The target was a Fur family transcriptional regulator from Sphingobacterium.

Target sequence: MEEAKDMIMTLLADNGYVVSQKRRVIIDILCRKKYIQSVDDFWWDIRRQHNISWATVYNTIRLLVQIGCVIPADTESRQQQFTLCV

Starting minibinder: MKDVEKVIEEAKEKAKKILEKGKGEESEREIKELAKSLKKFLEENGLPYLKDKEYGGSVPAYEVVEDIAEALKEGEINLSEFALDLFLELLKQQ

Structure prediction before any mutation:
């Protein structure tokens, strides 16, 4: 589990990104769940313990897509589904 | 709609200047002013939400602007430019 998080943090650094603790929380939870069935559900799980906005969650997911850690699961369904691929 | 590429290009130039000055009260004031100008642009174009044709659904547009501001407060140029590029990408789909 920590191997995936370590890989993501390395890829972020290699691509020149330094991220806040809020984004690290998002990444940690993603590494545990591995799959996002919907961004709303994923955000709600985070909101149980963390005051993080929907847009910060979404933008973090999109950053991970850009660097290759996350891929869309089904873009034709328009359900905002994603999967961890590291 | 106004030329969104020009709006975002101007926002990127302001972001660079803000980050060059370093953190402080002036930087925070300028970040707030930039966020207000981007929100005004959204308001003038009637865009409280941005459709996302590639990944589906809608994104709360004013929160995207707030995430840009947060990246600037962290002092990270690459994250700030990513946030602005994402904003541009969504704006172009409207």
């Amino acid at each position: 589990m920590e191997e995936a998080k370590d890989m993501i943090m390395t890829l972020l650094a290699d691509n020149g990104y330094v991220v806040s603790q809020k984004r690290r929380v998002i990444i940690d939870i993603l590494c545990r769940k591995k799959y996002i069935q919907s961004v709303d559900d994923f955000w709600w799980d985070i909101r149980r313990q963390h005051n993080i906005s929907w847009a910060t969650v979404y933008n973090t997911i999109r950053l991970l897509v850009q660097i290759g850690c996350v891929i869309p699961a089904d873009t034709e369904s328009r359900q905002q589904q994603f999967t961890l691929c590291v | 709609m106004k030329d969104v590429e020009k709006v975002i290009e101007e926002a990127k130039e302001k972001a660079k200047k803000i980050l060059e000055k370093g953190k402080g009260e002036e930087s925070e004031r300028e970040i707030k002013e930039l966020a207000k100008s981007l929100k005004k642009f959204l308001e003038e174009n009637g865009l409280p939400y941005l459709k996302d044709k590639e990944y589906g659904g809608s994104v709360p547009a004013y929160e995207v602007v707030e995430d840009i501001a947060e990246a600037l407060k962290e002092g990270e140029i690459n994250l700030s430019e990513f946030a602005l590029d994402l904003f541009l990408e969504l704006l172009k789909q409207q």

All complexes were modelled, so structures and binding outcomes alike are predictions rather than measurements.

## Mutant 1

The binder received glutamate in place of Lys53, tryptophan in place of Ser58 and aspartate in place of Phe82. Lys53's backbone had hydrogen-bonded to target Arg78, Ser58 had grazed the surface, and Phe82 had rested against target Tyr17, Arg62, Leu63 and Gln66. The result was a far looser predicted binder than the start, which remained the working design. No reliable pose emerged; putting a charge on a partly hydrophobic patch may have contributed.

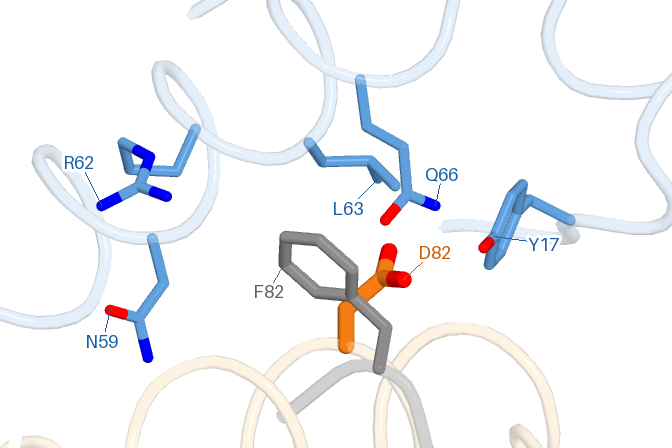
Aspartate (orange) in place of Phe82 (gray), overlaid on the earlier pose, with target Tyr17, Arg62 and Leu63 (blue). Dashes in these pictures mark polar contacts in a single prediction; the text follows the consensus of the predictions, so the two can differ.

## Mutant 2

Lysine went in place of Glu63, which had hydrogen-bonded to the backbone of target Ala55, and methionine in place of Leu86, which had touched target Asn59 and Arg62. The computed verdict was strongly detrimental. Lys63 lay against target Trp54, and Met86 against target Tyr58 and Arg62. Lysine's side chain cannot accept the backbone hydrogen bond, a likely part of the cost.

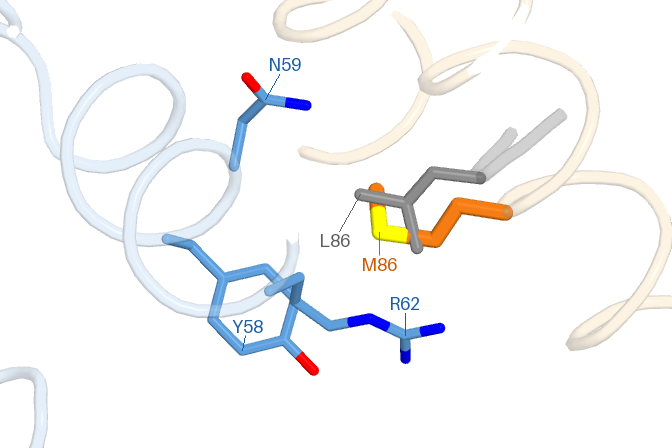
Methionine in place of Leu86, with target Tyr58, Asn59 and Arg62.

## Mutant 3

This mutant had tryptophan in place of Tyr55, a loop residue touching target Arg62, Pro72, Thr75 and Phe82, and isoleucine in place of Val59, which lay on target Trp54 and Tyr58. Following these replacements, the binder was expected to bind less tightly. Ile59 added target Ala55, while Trp55 moved toward target Tyr58, Ile61 and Val65 and lost a backbone hydrogen bond to target Gln80. The larger ring may not have fitted tyrosine's site.

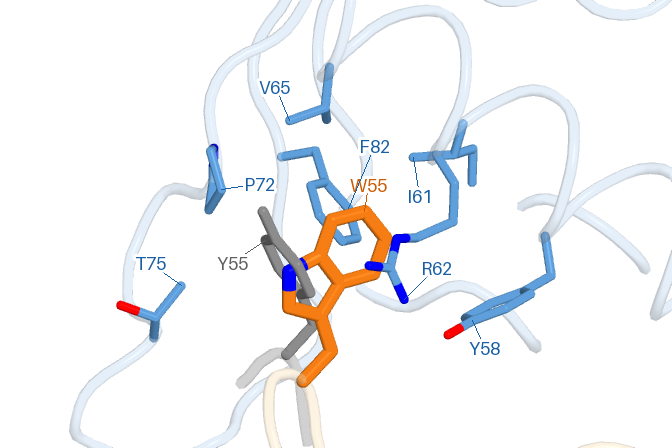
Tryptophan in place of Tyr55, with target Tyr58, Arg62, Pro72 and Phe82.

## Mutant 4

The replacements were methionine in place of Lys53, glutamine in place of Glu63 and tyrosine in place of Glu89. The originals had made polar contacts with target Arg78, Ala55 and Arg62, respectively. Per the model, binding moved sharply downward. No dependable pose was available to explain why, though losing Glu63's charge was one possibility.

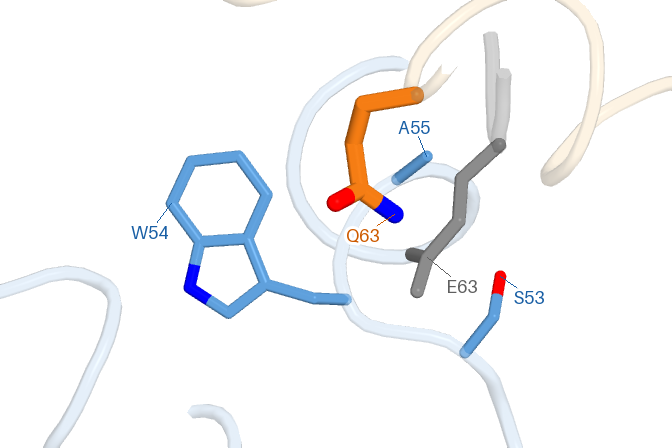
Glutamine in place of Glu63, overlaid on the earlier pose, with target Ser53, Trp54 and Ala55.

## Mutant 5

Tryptophan was put in place of Gly57, which had hardly reached the target, and arginine in place of Phe82, on the target's Tyr17 and Leu63 patch. With both, the modelled grip was much worse. Trp57 met target Val39, Trp54 and Tyr58, but neighbouring backbone bonds to target Gln80 disappeared. Arg82 hydrogen-bonded to target Gln66 yet lay beside target Arg62. Either crowding or charge repulsion could have been responsible.

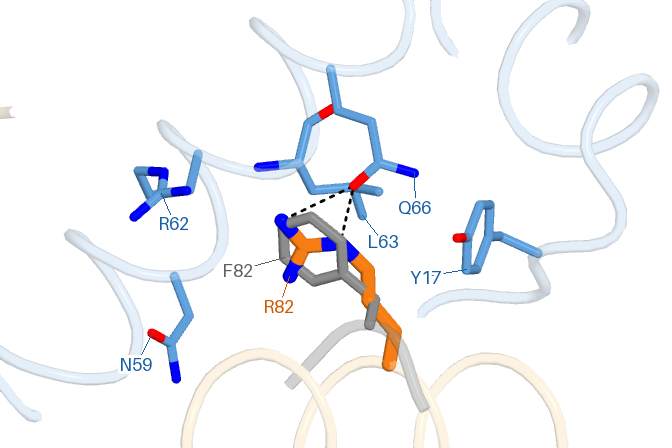
Arginine in place of Phe82, with target Tyr17, Arg62, Leu63 and Gln66.

## Mutant 6

The binder took proline in place of Met1, at its N-terminus, and aspartate in place of Glu66, in helix 3. Neither original had consistently touched the target. The result was a tighter predicted binder, which became the working design. The new residues made no steady contact either, though binder Asp52, Tyr55 and Val59 gained packing. Any effect was presumably indirect.

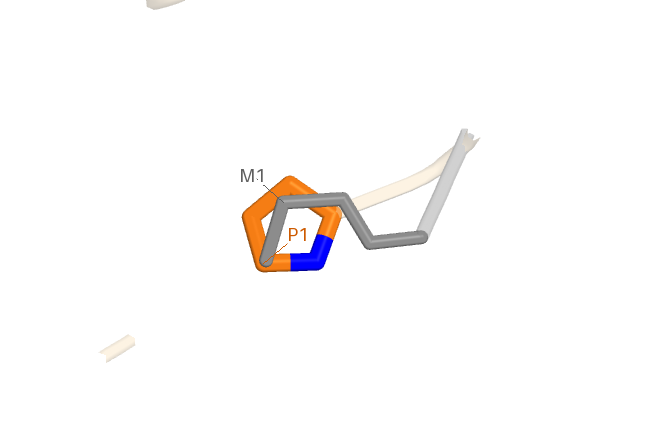
Proline in place of Met1, with no target residue close enough to draw.

## Mutant 7

Isoleucine stood in place of Asp52, which had bonded to target Tyr58 and Arg62, and histidine in place of Asn78, which had hydrogen-bonded to the backbone of target Gly16. The computed verdict was detrimental. Ile52 touched target Trp54 and Tyr58, and His78 target Gly16 and Tyr17, but packing apparently did not repay the lost polar bonds.

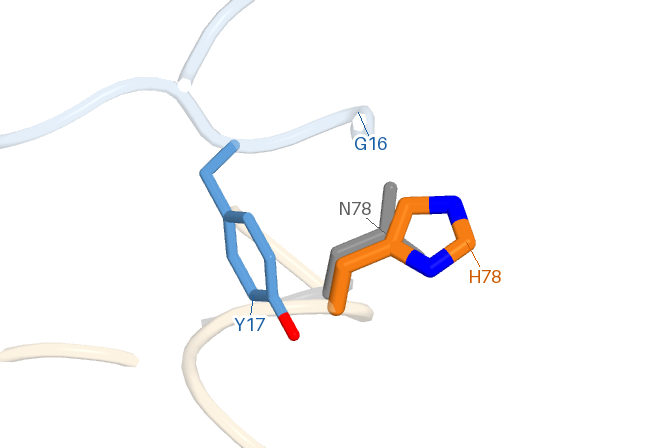
Histidine in place of Asn78, with target Gly16 and Tyr17.

## Mutant 8

The sole replacement was tyrosine in place of Asp67, which had formed a salt bridge from helix 3 to target Arg23 and hydrogen bonds to target Thr56 and Asn59. Afterward, the binder was expected to bind far less tightly. Tyr67 touched all three but hydrogen-bonded only to Arg23. This polar site seemed to need a compact acceptor.

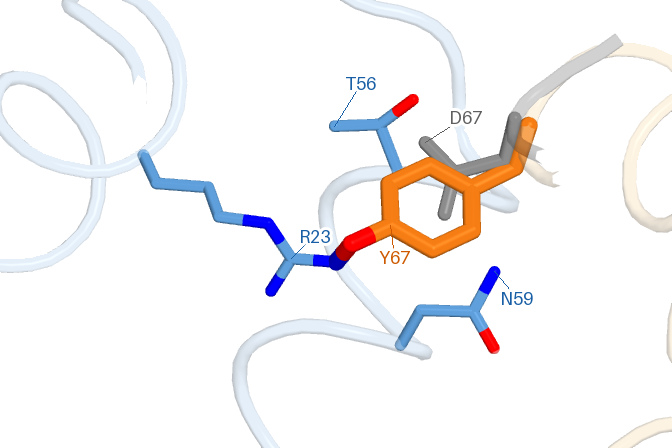
Tyrosine in place of Asp67, with target Arg23, Thr56 and Asn59.

## Mutant 9

This mutant combined arginine in place of Glu63, tyrosine in place of Leu79 and arginine in place of Phe82. On the target, these had engaged the Trp54 and Ala55 backbone, Arg23 and the Tyr17 patch, respectively. Modelled binding fell steeply. Tyr79 hydrogen-bonded to target Arg23, but Arg63 lost the backbone bonds and Arg82 brought positive charge near target Arg62, both plausible penalties.

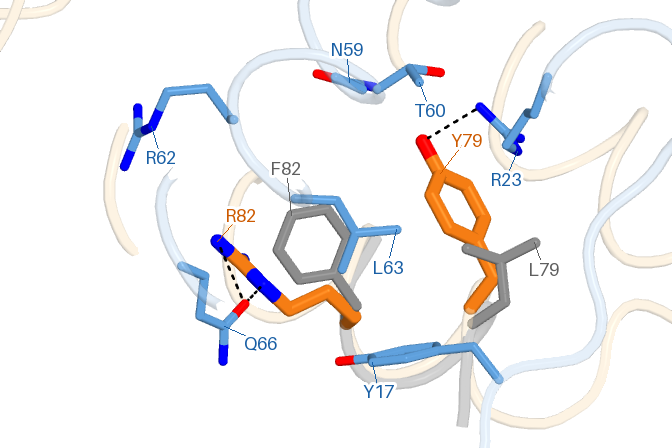
Arginine in place of Phe82 and tyrosine in place of Leu79, with target Tyr17, Arg23 and Arg62.

## Mutant 10

Aspartate was tried in place of Glu63, which had touched target Ser53 and bonded to the backbone of target Trp54 and Ala55. With this alone, the predicted grip was much worse. Asp63 only grazed target Ala55. Since the charge was unchanged, the shorter side chain probably could not reach the backbone amides.

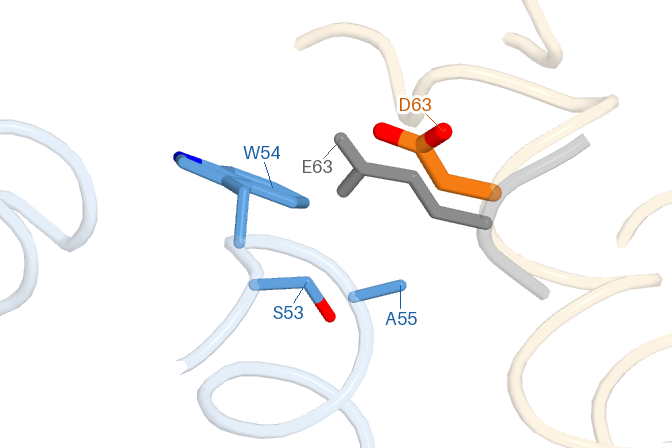
Aspartate in place of Glu63, with target Ser53, Trp54 and Ala55.

## Mutant 11

The binder received isoleucine in place of Gly57, lysine in place of Asn78 and isoleucine in place of Leu79. Gly57 had made only glancing contact, Asn78 had met target Gly16 and Tyr17, and Leu79 target Arg23. The result was a tighter predicted binder, and all three replacements entered the working design.

Ile57 nestled among target Trp54, Tyr58, Gln80 and Phe82, Lys78 bonded to the backbone of target Asn15, and Ile79 added target Tyr17 and Val19. Fuller hydrophobic packing probably helped, though no replacement was isolated.

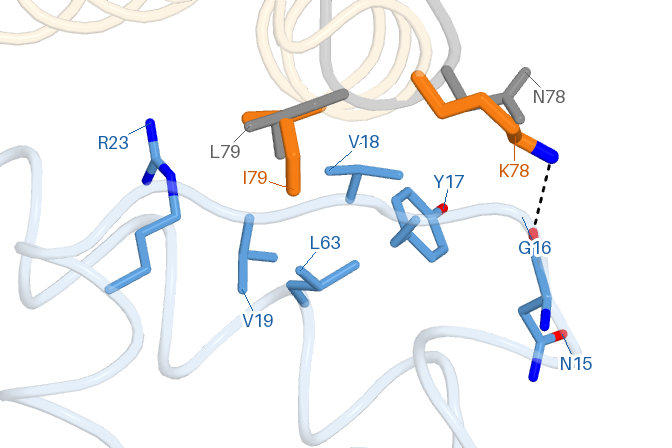
Isoleucine in place of Leu79 and lysine in place of Asn78, with target Asn15, Tyr17, Val19 and Arg23.

## Mutant 12

Arginine went in place of Lys78, the helix 4 partner of target Asn15's backbone. The computed verdict was inconsequential, and lysine stayed. Arg78 lost that hydrogen bond but still lay along target Gly16 and Tyr17, suggesting the bond mattered little.

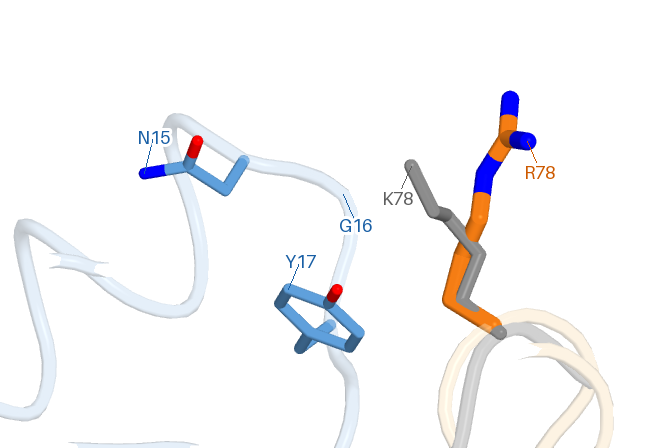
Arginine in place of Lys78, with target Asn15, Gly16 and Tyr17.

## Mutant 13

The replacements were proline in place of Asp52, tryptophan in place of Glu76 and aspartate in place of Glu89. Asp52 and Glu89 had paired with target Arg62, and Glu76 with target Ser20 and Arg23. Following these changes, much weaker binding was predicted. The pose shifted: Pro52 touched target Trp54, Trp76 spread over target Tyr17 through Val19, and Asp89 had no steady partner. Losing several polar links together may have unseated the binder.

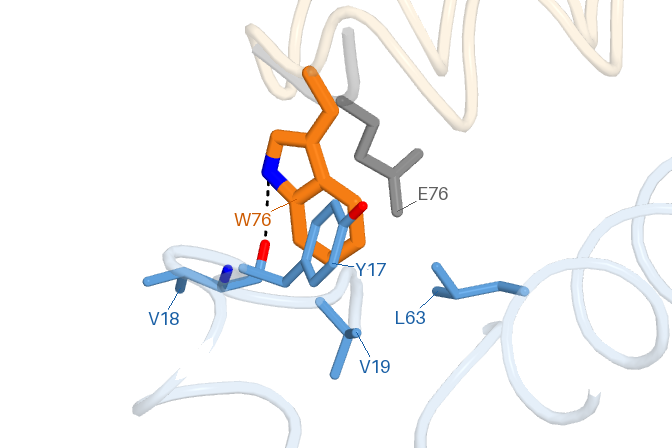
Tryptophan in place of Glu76, with the old binder overlaid on the new pose beside target Tyr17, Val18, Val19 and Leu63.

## Mutant 14

Lysine was put in place of Glu89, which had formed a salt bridge with target Arg62. Per the model, binding moved neither up nor down appreciably, and glutamate stayed. Lys89 sat near that arginine despite their like charges, so the bridge appeared dispensable.

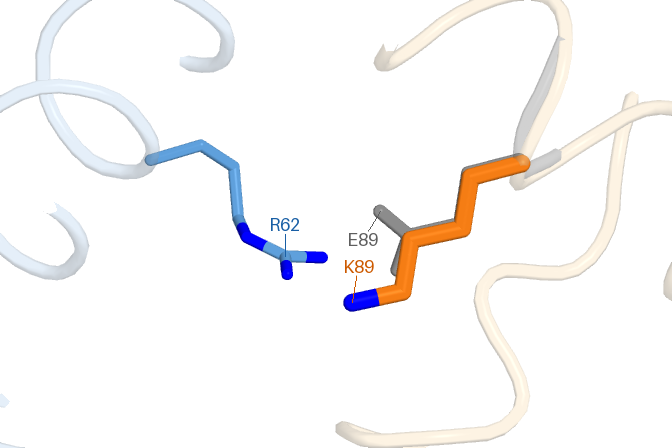
Lysine in place of Glu89, with target Arg62.

## Mutant 15

This mutant had tyrosine in place of Glu74, a helix 3 residue that just brushed target Ser20. With it, the predicted grip was about the same, and the working design was unchanged. Tyr74 found no lasting contact, consistent with a peripheral position.

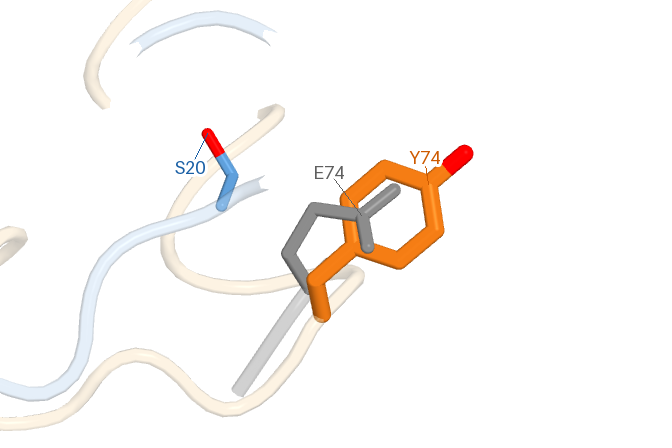
Tyrosine in place of Glu74, with target Ser20.

## Mutant 16

The binder took leucine in place of Val59, alanine in place of Glu76 and lysine in place of Leu86. On the target, Val59 had touched Trp54 and Tyr58, Glu76 had bonded to Ser20 and Arg23, and Leu86 had covered Asn59 and Arg62. The result was a far looser predicted binder. Leu59 kept valine's partners, but Ala76 lost its polar bonds and Lys86 faced the like charge of target Arg62; either could have hurt.

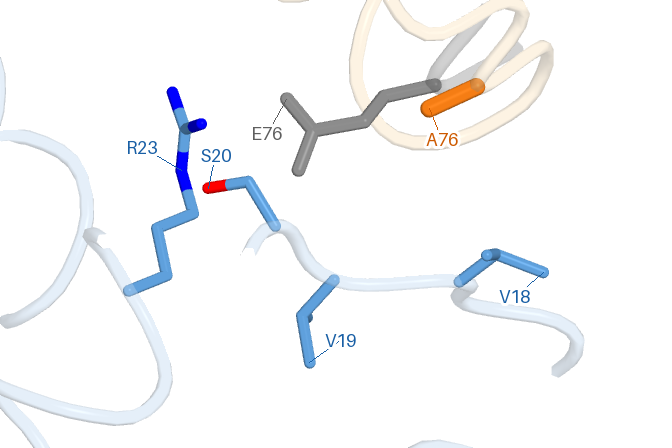
Alanine in place of Glu76, with target Val18, Val19, Ser20 and Arg23.

## Mutant 17

Isoleucine stood in place of Tyr55, whose contacts had spanned target Arg62, Pro72, Gln80 and Phe82. The computed verdict was detrimental. Ile55 retained only the latter two, and binder Ile57 also lost packing. The branched side chain probably lacked the ring's reach.

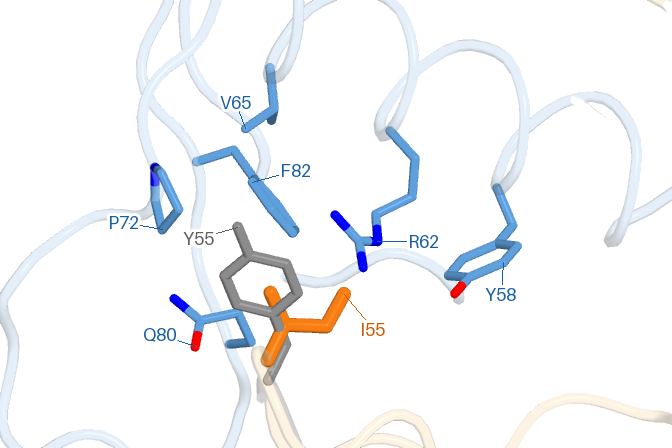
Isoleucine in place of Tyr55, with target Arg62, Pro72, Gln80 and Phe82.

## Mutant 18

Leucine went in place of Ala83, which had scarcely reached target Asn59 from helix 4. Following this replacement, the binder was expected to bind more tightly and became the working design. Leu83 pressed against target Asn59, probably filling a gap. Binder Asp67 lost its bridge to target Arg23 but gained a bond to the backbone of target Thr56.

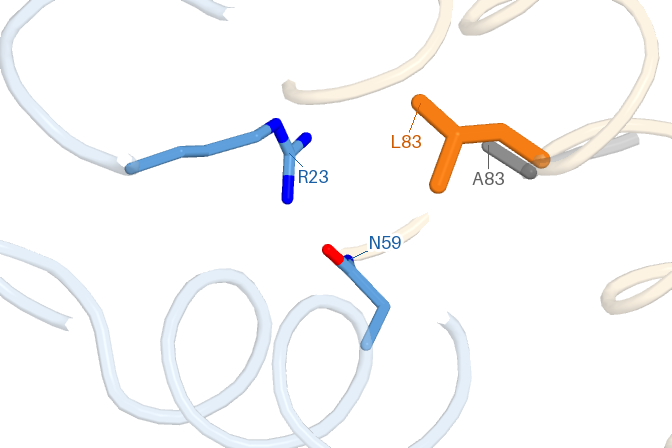
Leucine in place of Ala83, with target Arg23 and Asn59.

## Mutant 19

This mutant paired leucine in place of Phe82, which had covered target Tyr17, Asn59, Arg62, Leu63 and Gln66, with aspartate in place of Glu89, a partner of target Arg62. Per the model, binding moved downward. Leu82 kept only target Tyr17 and Leu63, and Asp89 lost the salt bridge. That bridge had seemed dispensable in mutant 14, making the missing ring the likelier, though unisolated, cause.

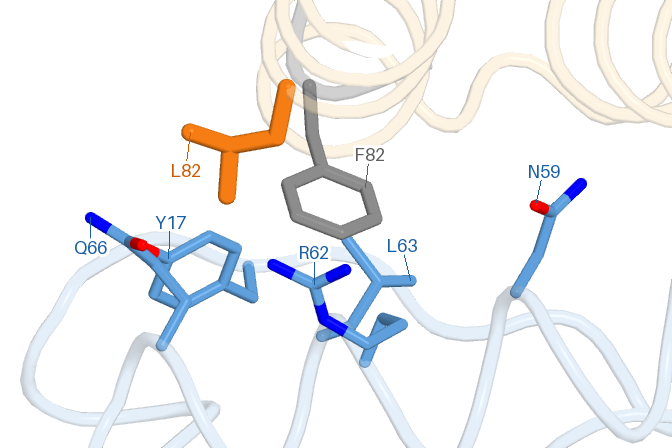
Leucine in place of Phe82, with target Tyr17, Asn59, Arg62, Leu63 and Gln66.

## The final design and what the predictions favored

Mutant 18 was the best design, predicted to bind far better than the start. It carried Pro1, Ile57, Asp66, Lys78, Ile79 and Leu83.

Final sequence: PKDVEKVIEEAKEKAKKILEKGKGEESEREIKELAKSLKKFLEENGLPYLKDKEYGISVPAYEVVDDIAEALKEGEIKISEFLLDLFLELLKQQ

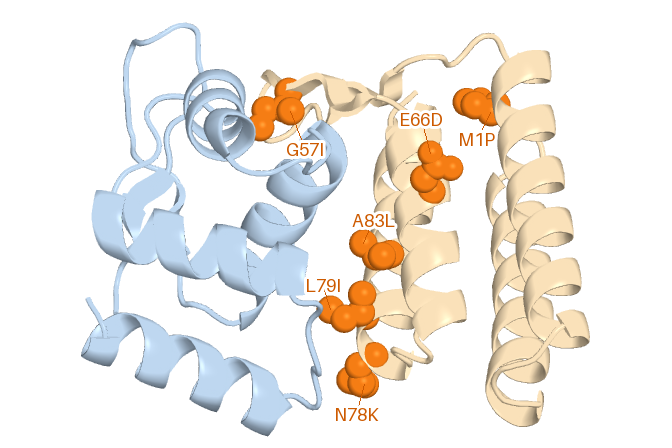
The final complex, with the target pale blue, the binder pale orange and side chains differing from the start as orange spheres.

The predictions favored two precisely placed binder acids: Glu63, long enough to reach the backbone of target Trp54 and Ala55, and Asp67, bonding to target Thr56 and Asn59. Around them they favored hydrophobic cover. Binder Tyr55 lay against target Arg62 and Pro72, and branched Ile57 and Val59 against target Trp54 and Tyr58. From helix 4, Ile79, aromatic Phe82, Leu83 and Leu86 covered the target's Tyr17, Asn59, Arg62 and Leu63. Binder positions 74, 78 and 89 tolerated the single replacements tried.

The predictions argued against shortening binder Glu63, putting a bulky ring at 67 or exchanging Tyr55 for isoleucine. Less certainly, because the replacements came in combination, they disfavored removing the acids at binder positions 52 and 76, or placing charge at 82 or positive charge at 86, beside target Arg62.